# An antibody Fv against the protein component of ribonuclease P

The starting design was an antibody Fv seated across a basic helix of its target, the ribonuclease P protein component from Verrucomicrobiota. All structures and binding effects here were computed, and none was tested experimentally.

Target: MRLSRKHSMTQRSQFHGVRKNGRSKAGRFLILSTLEDEALPHPMVGFITTRKVGKAHDRNLLRRRFRAILQRHGDELANPRRYLVTIPRRGAADASFAELEKDWLKQARRLGLLDSE

Starting design: VH: QVQLVESGGGVVRPGRSLRLSCAASGFTFSSYSMNWVRQAPGKGLEWVAYIGDGGKWKYYRDSVKGRFTISRDDSKNTLYLQMNSLRTEDTAVYYCARVHNDDGDDDRITGGMDVWGLGTTVTVSS VL: DIVMTQSPLSLSVTPGEPASISCRSSQSLMDVSDIIYLDWYLQKPGHSPQLLIYLVSKRFSGVPDRFSGSGSGTEYTLKISRVEAEDVGVYYCMQDFQTTDTFGQGTKLEIK

Computed backbone of the complex, before any changes:
């Protein structure tokens, strides 16, 4: 799936809404949060990266990696009309891309997000 | 300078309606979530309603659900509170308040109401 | 709704002495990301409320460093290391964890 600017969550109230109304699963390296919204035409994607996970370059790298994971797996979403927020945990900047991808997929399955498996 | 000015308060009988307005200036209003907070005479602060930036997300305290409607017009930099079926228990000073956007973290949502108006008084009595 | 309980409801402090205000929540205010949604406000006599501290311990811009916040779980504290005359007013804690936000009942601080 190609993620363009229209898929990006840009309003703080969108993050607030997912926090208050959504569902979450915490893995070793990340937390995945989601909220269905039938008014959405496509997924809305956001990231919460804080100084707890690293310096600016670490946070930028994590955002790029999570965007890449979402682009690889976005067409596997059973219901694409949703918000998806990925929140790295302490240690995520030192994990490999494969470890992050495995953890993301595990949390996505636990949330029931994916068509297969 | 950053400013919020409430208006529309008054004295009304129970069951009537009022519409409060909050005029914002000195900042990009459309980028901020907003609250209404009230304070009955001699009492503490009580949160009333929230509206997110963009206007999609709205939350209300249970005692006003179905009676009050929060809204915003970003082209006019104005926050509104439509108050229907007013009760004597709604008597209070009503403040509008801006939700703080923390400058230190990326896409994080921050709490805290960093700018408050002076308030407008609503009195509901027979 | 989450109930916020402050103690004491009133205190009288000699200028230059410390003050401590407690706030208890009926449940944890921590989300899955370990972020805690607890703020502190001061309402000076005759004025609108003002933000002192947000997210437990972050001082808002312009707030003196004699104000500090701490806590976790269901227990939170606002401390003033050296009370000054300008600190008089009513202090409120507030939670923004759920869709319904709630304030504590307030703590009135007076100067002896």
């Amino acid at each position: 799936m190609r993620l363009s600017r229209k898929h990006s969550m840009t309003q703080r109230s969108q993050f607030h809404g997912v926090r208050k109304n959504g569902r979450s699963k915490a893995g070793r390296f990340l937390i995945l949060s989601t909220l269905e919204d039938e008014a959405l035409p496509h997924p809305m994607v956001g990231f919460i990266t804080t100084r707890k996970v690293g310096k600016a370059h670490d946070r930028n790298l994590l955002r790029r990696r999570f965007r890449a994971i979402l682009q690889r797996h976005g067409d596997e979403l059973a219901n694409p009309r949703r918000y998806l927020v990925t929140i790295p945990r302490r240690g995520a900047a030192d994990a490999s891309f494969a470890e992050l991808e495995k953890d993301w997929l595990k949390q996505a399955r636990r949330l029931g997000l994916l068509d297969s498996e | 300078q950053v400013q919020l000015v409430e208006s529309g308060g008054g004295v009304v009988r129970p069951g009537r309606s009022l519409r409060l307005s909050c005029a914002a200036s000195g900042f990009t209003f459309s980028s901020y979530s907003m609250n209404w907070v009230r304070q009955a005479p001699g009492k503490g602060l009580e949160w009333v309603a929230y509206i997110g930036d963009g206007g999609k997300w709205k939350y209300y305290r249970d005692s006003v659900k179905g009676r009050f409607t929060i809204s915003r017009d970003d082209s006019k930099n104005t926050l509104y509170l439509q108050m229907n079926s007013l009760r004597t228990e709604d008597t209070a000073v009503y403040y509008c308040a801006r939700v703080h956007n923390d400058d230190g973290d990326d896409d994080r949502i921050t709490g805290g109401m960093d700018v408050w108006g002076l308030g407008t008084t609503v009195t509901v009595s027979s | 709704d989450i109930v916020m309980t402050q103690s004491p409801l009133s205190l009288s402090v000699t200028p230059g002495e410390p003050a401590s205000i407690s706030c208890r929540s009926s449940q944890s205010l921590m989300d899955v990301s370990d972020i805690i949604y607890l703020d502190w406000y001061l309402q000076k006599p005759g004025h609108s409320p003002q933000l002192l501290i947000y997210l437990v311990s972050k001082r808002f811009s312009g707030v003196p460093d004699r104000f500090s916040g701490s806590g976790s779980g269901t227990e939170y504290t606002l401390k003033i290391s050296r009370v000054e005359a300008e600190d008089v007013g009513v202090y409120y804690c507030m939670q923004d964890f759920q869709t319904t936000d709630t304030f504590g009942q307030g703590t009135k601080l007076e100067i002896k």

Binder residues are marked HC (heavy chain) or LC (light chain) and numbered sequentially along each chain; unmarked residues belong to the target. In CDR-H2, HC Asp53 hydrogen-bonded to Arg12 and Ser13 at the start of the helix, while HC Trp57 lay along its side. CDR-H3 reached Arg12 and Arg51. The light chain met the far end of the helix, where LC Asp96 formed salt bridges with Arg19 and Lys20, and LC Asp101 with Lys20.

## CDR-H3 and the CDR-L3 edge

The first candidate combined HC Asp105Glu and HC Asp106Tyr, and the predicted verdict was a gain. HC residue 105 only grazed Thr50 and Arg51 in either form, and HC residue 106 had no stable partner before or after. A hydrogen bond appeared between HC Lys56 and Tyr83, but the local contacts did not explain the improvement. This candidate became the parent.

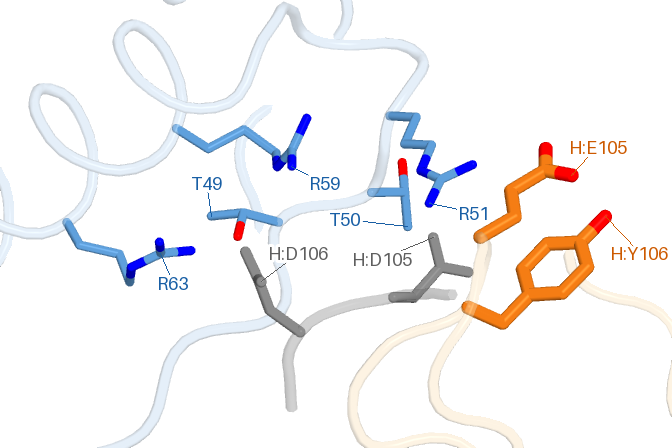
HC Asp105Glu and HC Asp106Tyr near Thr49, Thr50 and Arg51, with old side chains gray, new ones orange and target residues blue. Dashes in these pictures mark polar contacts in a single prediction; the text counts only contacts that most of the models share.

The sequence containing HC Ser33Leu, LC Gln98Asp and LC Thr99Tyr was predicted to bind far more loosely than the parent. HC Ser33 had skimmed Ser13, whereas the leucine rested against His16. Both light-chain positions kept their contacts with Lys20, and HC Tyr106 reached Thr50. Nothing there accounted for so large a loss, and the parent stayed.

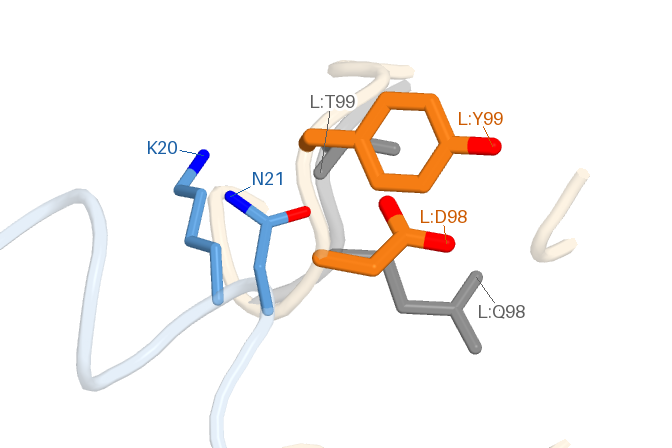
LC Thr99Tyr and LC Gln98Asp beside Lys20 and Asn21.

## CDR-H2 on the helix, CDR-L1 on the strands

In silico, the affinity of the variant with HC Gly52Ser, HC Asp53Gln and HC Trp57Asp declined sharply. It could not be placed reliably on the target, so only the parent's contacts offered clues. There, HC Asp53 bonded to the backbone of Arg12 and Ser13, and HC Trp57 covered Ser13, Gln14, Gly17, Leu35 and Tyr83. Disturbing those bonds while putting a charge on a partly nonpolar patch plausibly undid the loop's hold.

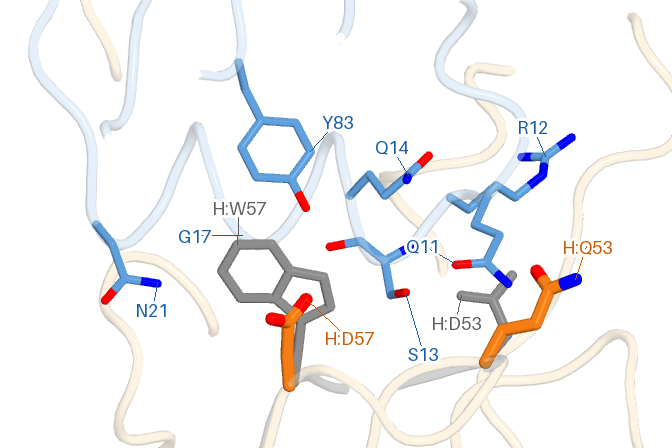
HC Trp57Asp and HC Asp53Gln laid onto the parent's pose, with Arg12, Ser13, Gln14 and Tyr83.

With HC Ser33Asp, LC Val32Ile and LC Tyr37Trp, the modelled interaction suffered. LC Ile32 extended the valine's contact with Ser24 and Ile31 to Lys25 and Ala26. LC Trp37 still lay against Arg19 but lacked the tyrosine's hydrogen bond, and HC residue 33 remained marginal at Ser13. The missing bond or a poorly compensated carboxylate might have been the cost, but this candidate could not separate them.

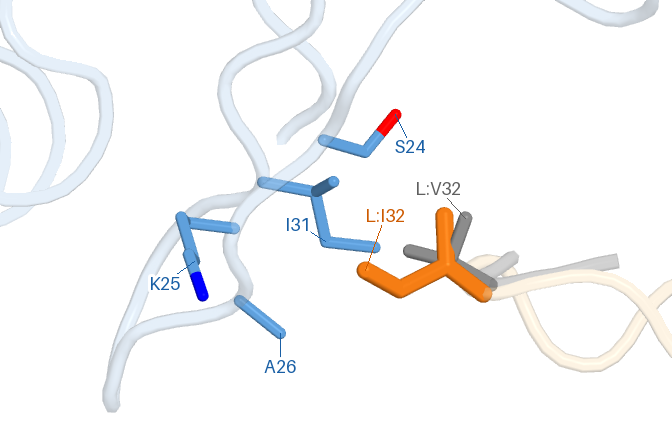
LC Val32Ile against Ser24, Lys25, Ala26 and Ile31.

Together, HC Trp57Phe, HC Arg108Trp and HC Ile109Asp were predicted to hurt binding badly. The smaller HC Phe57 no longer reached Leu35, while HC Trp108 kept the arginine's contacts with Phe15 and Ile48. HC residue 109 gave up its backbone hydrogen bond to Arg12 and leaned on His16. HC Asp102 and HC Thr110 also let go of Arg12, suggesting that CDR-H3 had been unsettled.

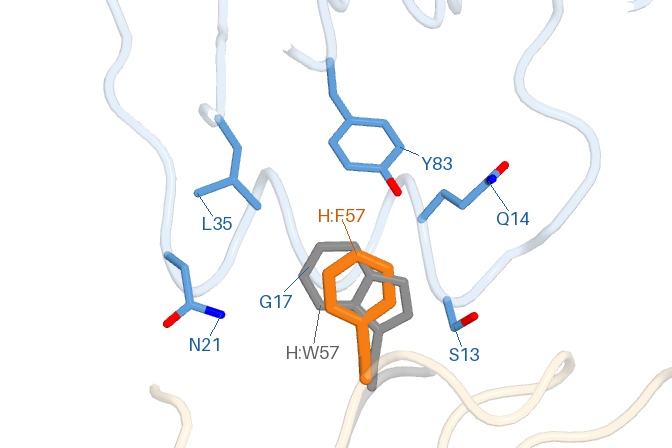
HC Trp57Phe among Ser13, Gln14, Gly17, Leu35 and Tyr83.

Introduced into the parent, HC Asp53Asn, HC Glu105Asp and LC Phe97Leu gave a severely compromised computed affinity. HC Asn53 held Ser13 but lost the bond to the Arg12 backbone. The first turn of a helix exposes amide groups that suit a carboxylate, so a neutral replacement may have capped it less well. HC Asp105 remained peripheral and LC Leu97 kept the backbone bond to Arg19, but LC Tyr37 lost its hydrogen bond to that arginine, another possible cost.

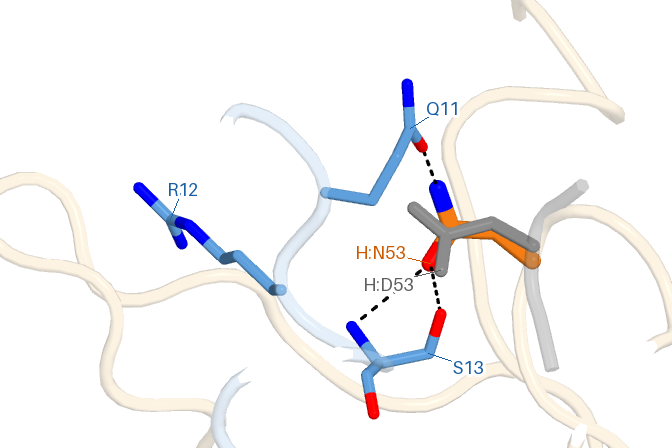
HC Asp53Asn beside Gln11, Arg12 and Ser13.

For HC Asp53Lys, HC Gly54Tyr and HC Lys56Phe, the computed verdict was a heavy loss. No dependable binding mode emerged. In the parent's geometry, HC Lys53 would have brought positive charge to the positive end of the helix, and HC Phe56 could have kept neither the salt bridge to Asp37 nor the hydrogen bond to Tyr83. HC Tyr54 would also have added bulk near Gln11.

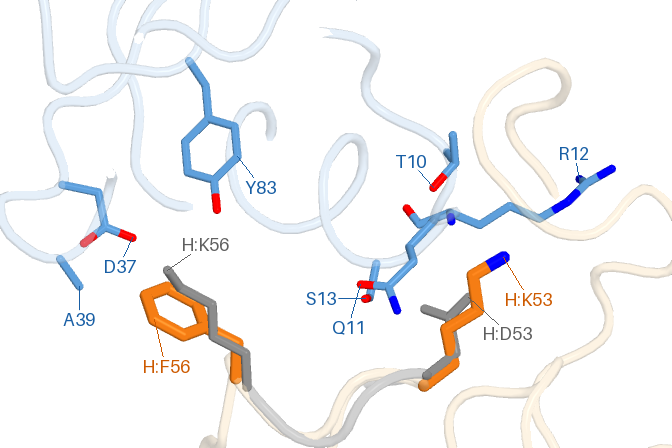
HC Asp53Lys and HC Lys56Phe superimposed on the parent's pose, with Arg12, Ser13, Asp37 and Tyr83.

The sequence containing HC Asp53Leu and HC Asp103Glu was expected to bind much more loosely, and its placement too was uncertain. HC Asp103 had only brushed Arg12, so suspicion fell on the leucine, whose side chain resembles aspartate in shape but cannot accept hydrogen bonds. The first candidate remained the parent.

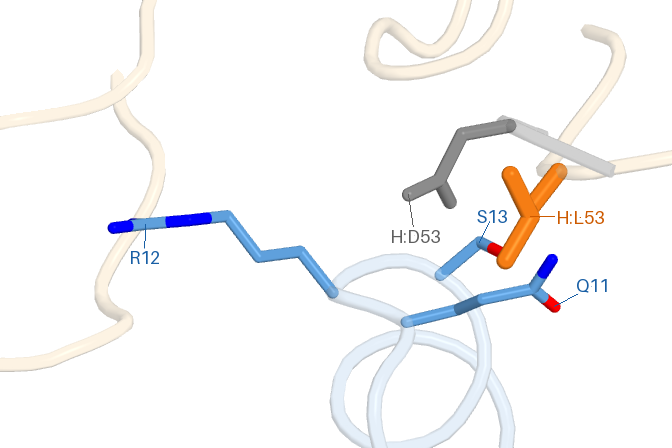
HC Asp53Leu laid onto the parent's pose beside Gln11, Arg12 and Ser13.

## The flanks of the helix

In silico, the affinity of the variant with HC Arg108Phe, LC Val32Ile and LC Tyr37Trp improved over the parent. HC Arg108 had rested on Phe15 and Ile48; the phenylalanine settled against Thr10, Arg12 and Phe15, and the HC Gly104 backbone bonded to Arg51. The light-chain pair made the same contacts as in the weaker candidate with HC Ser33Asp, so the difference lay in adding HC Phe108, keeping HC Ser33, or both. A neutral ring plausibly suited this basic surface better than arginine. All three substitutions were carried forward.

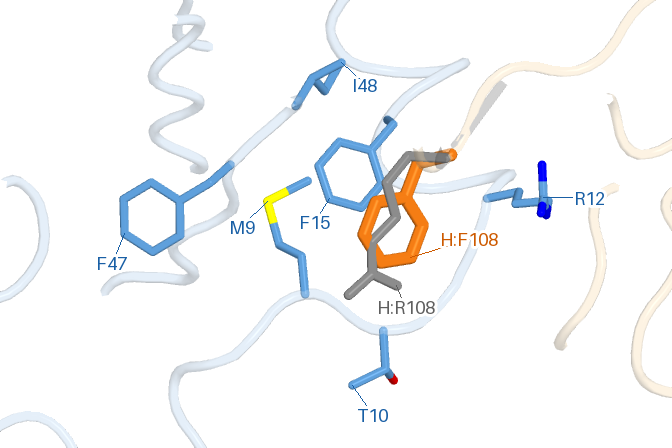
HC Arg108Phe among Thr10, Arg12, Phe15 and Ile48.

With HC Lys56Leu, LC Phe97Asp and LC Gln98Glu, the predicted interaction suffered greatly. HC Leu56 lost the salt bridge to Asp37 and found no lasting replacement. LC Asp97 lost the backbone bond to Arg19, although LC Glu98 kept the one to Lys20. Neither new acid formed a salt bridge, so the added negative charge apparently did little to offset these losses.

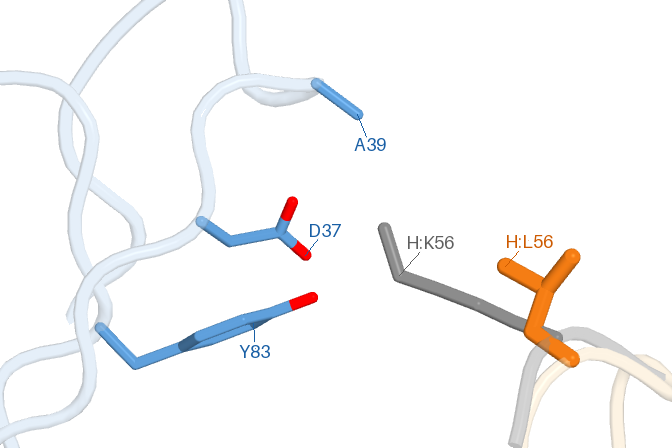
HC Lys56Leu near Asp37, Ala39 and Tyr83.

The pairing of HC Trp57Phe and LC Phe97Leu was roughly neutral for predicted binding and was not kept. HC Phe57 covered the tryptophan's patch except for Leu35, and LC Leu97 preserved the backbone bond to Arg19. Although the parent had since changed, this tolerance suggested that the earlier large losses involving either substitution arose mainly from its companions.

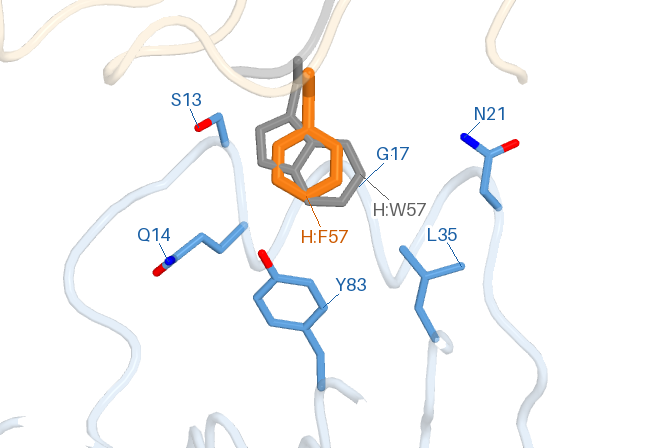
HC Trp57Phe with Ser13, Gln14, Gly17, Leu35 and Tyr83.

Introduced together, HC His100Asn, HC Asn101Arg and LC Ser33Thr left the modelled affinity about the same, and the parent stood. HC residue 100 stayed off the target, while LC Thr33 firmed up a glancing contact with Ile31 and Ile87. HC Arg101 still lay against Arg12 and added a backbone bond to it, but brought like charges together, and HC Asp102 lost its own bond to Arg12. These effects may have cancelled.

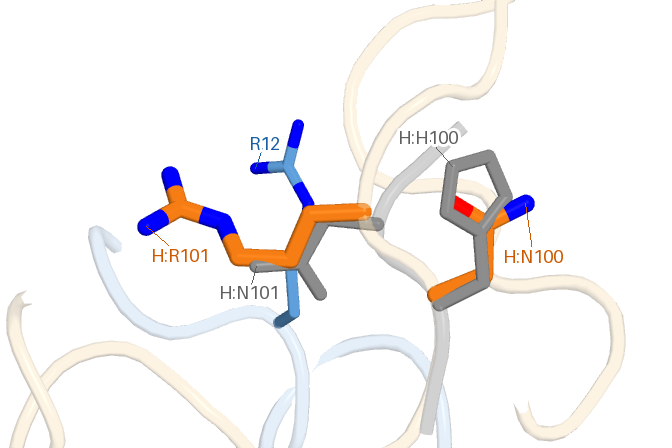
HC Asn101Arg and HC His100Asn near Arg12.

## The aromatic contacts around His16, Gly17 and Arg19

The sequence containing HC Trp57Phe and LC Asp34Gly was predicted to bind about as tightly as the parent, which was retained. The phenylalanine again gave up only Leu35, and LC residue 34 had no persistent contact in either form. The smaller ring appeared sufficient for this patch.

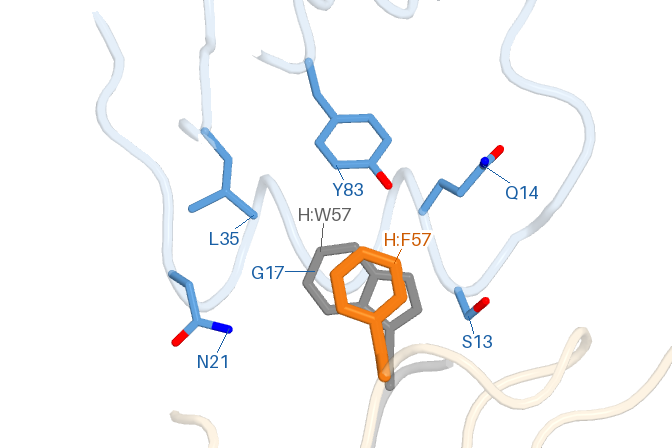
HC Trp57Phe facing Ser13, Gly17, Leu35 and Tyr83.

In silico, the affinity of the variant with HC Trp57Phe, LC Trp37Tyr and LC Phe97Leu declined. The other two substitutions had been neutral together on this parent, which pointed to the return of LC Tyr37. It restored a hydrogen bond to Arg19, yet LC Leu97 lost its backbone bond there, and the main-chain pairings of HC Glu105 with Arg51 and HC Asp107 with Thr49 disappeared. The broader indole may have mattered more for seating the Fv than the hydroxyl did.

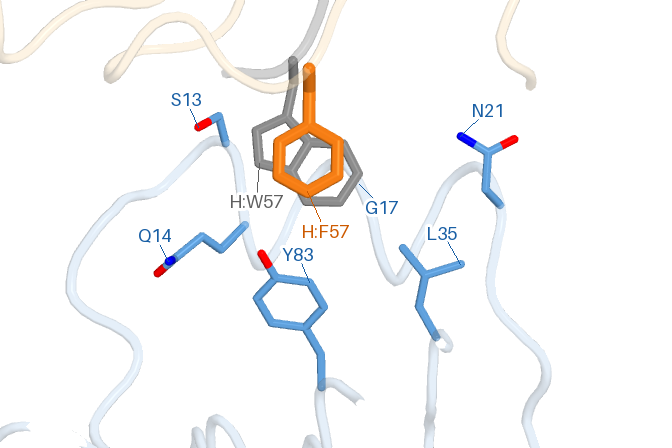
HC Trp57Phe alongside Gln14, Gly17, Leu35 and Tyr83.

The combination of HC Tyr50His, HC Trp57Phe and LC Asp101Val was predicted to help binding and was adopted. HC His50 gave up the tyrosine's hydrogen bond and packing with His16, HC Tyr59 also left His16, and LC Val101 lost the salt bridge to Lys20. In exchange, the backbones of HC Phe108 and HC Thr110 bonded to His16, and HC Asp107 bonded to the Thr49 backbone. This time HC Phe57 reached Leu35. The substitutions may have let CDR-H3 settle closer, though none could be credited alone.

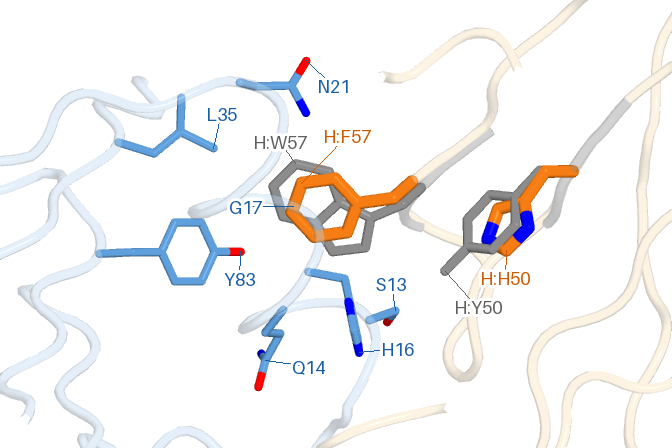
HC Trp57Phe and HC Tyr50His with Ser13, His16, Gly17, Leu35 and Tyr83.

## The whole interface

That candidate was the best overall, with a confidently modelled interface and far better predicted binding than the start. It carried HC Tyr50His, HC Trp57Phe, HC Asp105Glu, HC Asp106Tyr, HC Arg108Phe, LC Val32Ile, LC Tyr37Trp and LC Asp101Val.

Final design: VH: QVQLVESGGGVVRPGRSLRLSCAASGFTFSSYSMNWVRQAPGKGLEWVAHIGDGGKFKYYRDSVKGRFTISRDDSKNTLYLQMNSLRTEDTAVYYCARVHNDDGEYDFITGGMDVWGLGTTVTVSS VL: DIVMTQSPLSLSVTPGEPASISCRSSQSLMDISDIIWLDWYLQKPGHSPQLLIYLVSKRFSGVPDRFSGSGSGTEYTLKISRVEAEDVGVYYCMQDFQTTVTFGQGTKLEIK

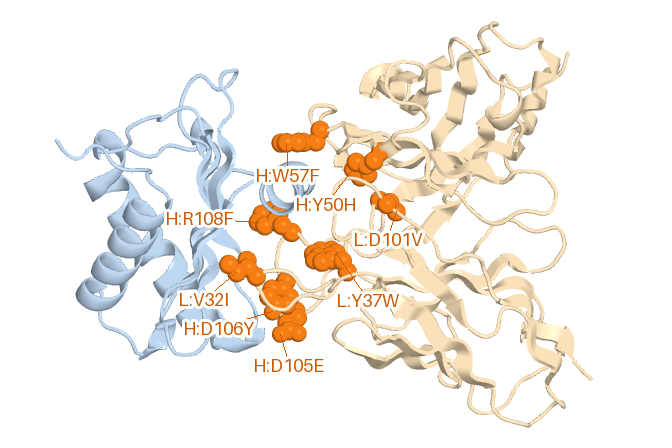
The final complex, with the target pale blue, the binder pale orange and side chains that differ from the start as orange spheres.

The predictions favored a binder that enclosed the helix from Arg12 to Asn21. In CDR-H2, that meant a short carboxylate at HC 53, a lysine at HC 56 facing Asp37, and either tryptophan or phenylalanine at HC 57. In CDR-H3, the best design set HC Phe108 against Arg12 and Phe15, made backbone bonds to Arg12 and His16, and paired HC Glu105 with Lys52 and HC Asp107 with Arg63. On the light chain, it placed LC Trp37 over His16 and Arg19 and LC Ile32 on the strands, while the CDR-L3 backbone and LC Asp96 held Arg19 and Lys20.

The predictions disfavored every candidate that replaced HC Asp53, made HC 56 hydrophobic, altered HC Ser33, or put aspartate at HC 57, HC 109 or LC 97, although none of these changes was tried alone. Basic as this target is, acidic side chains seemed useful mainly where they met a specific partner.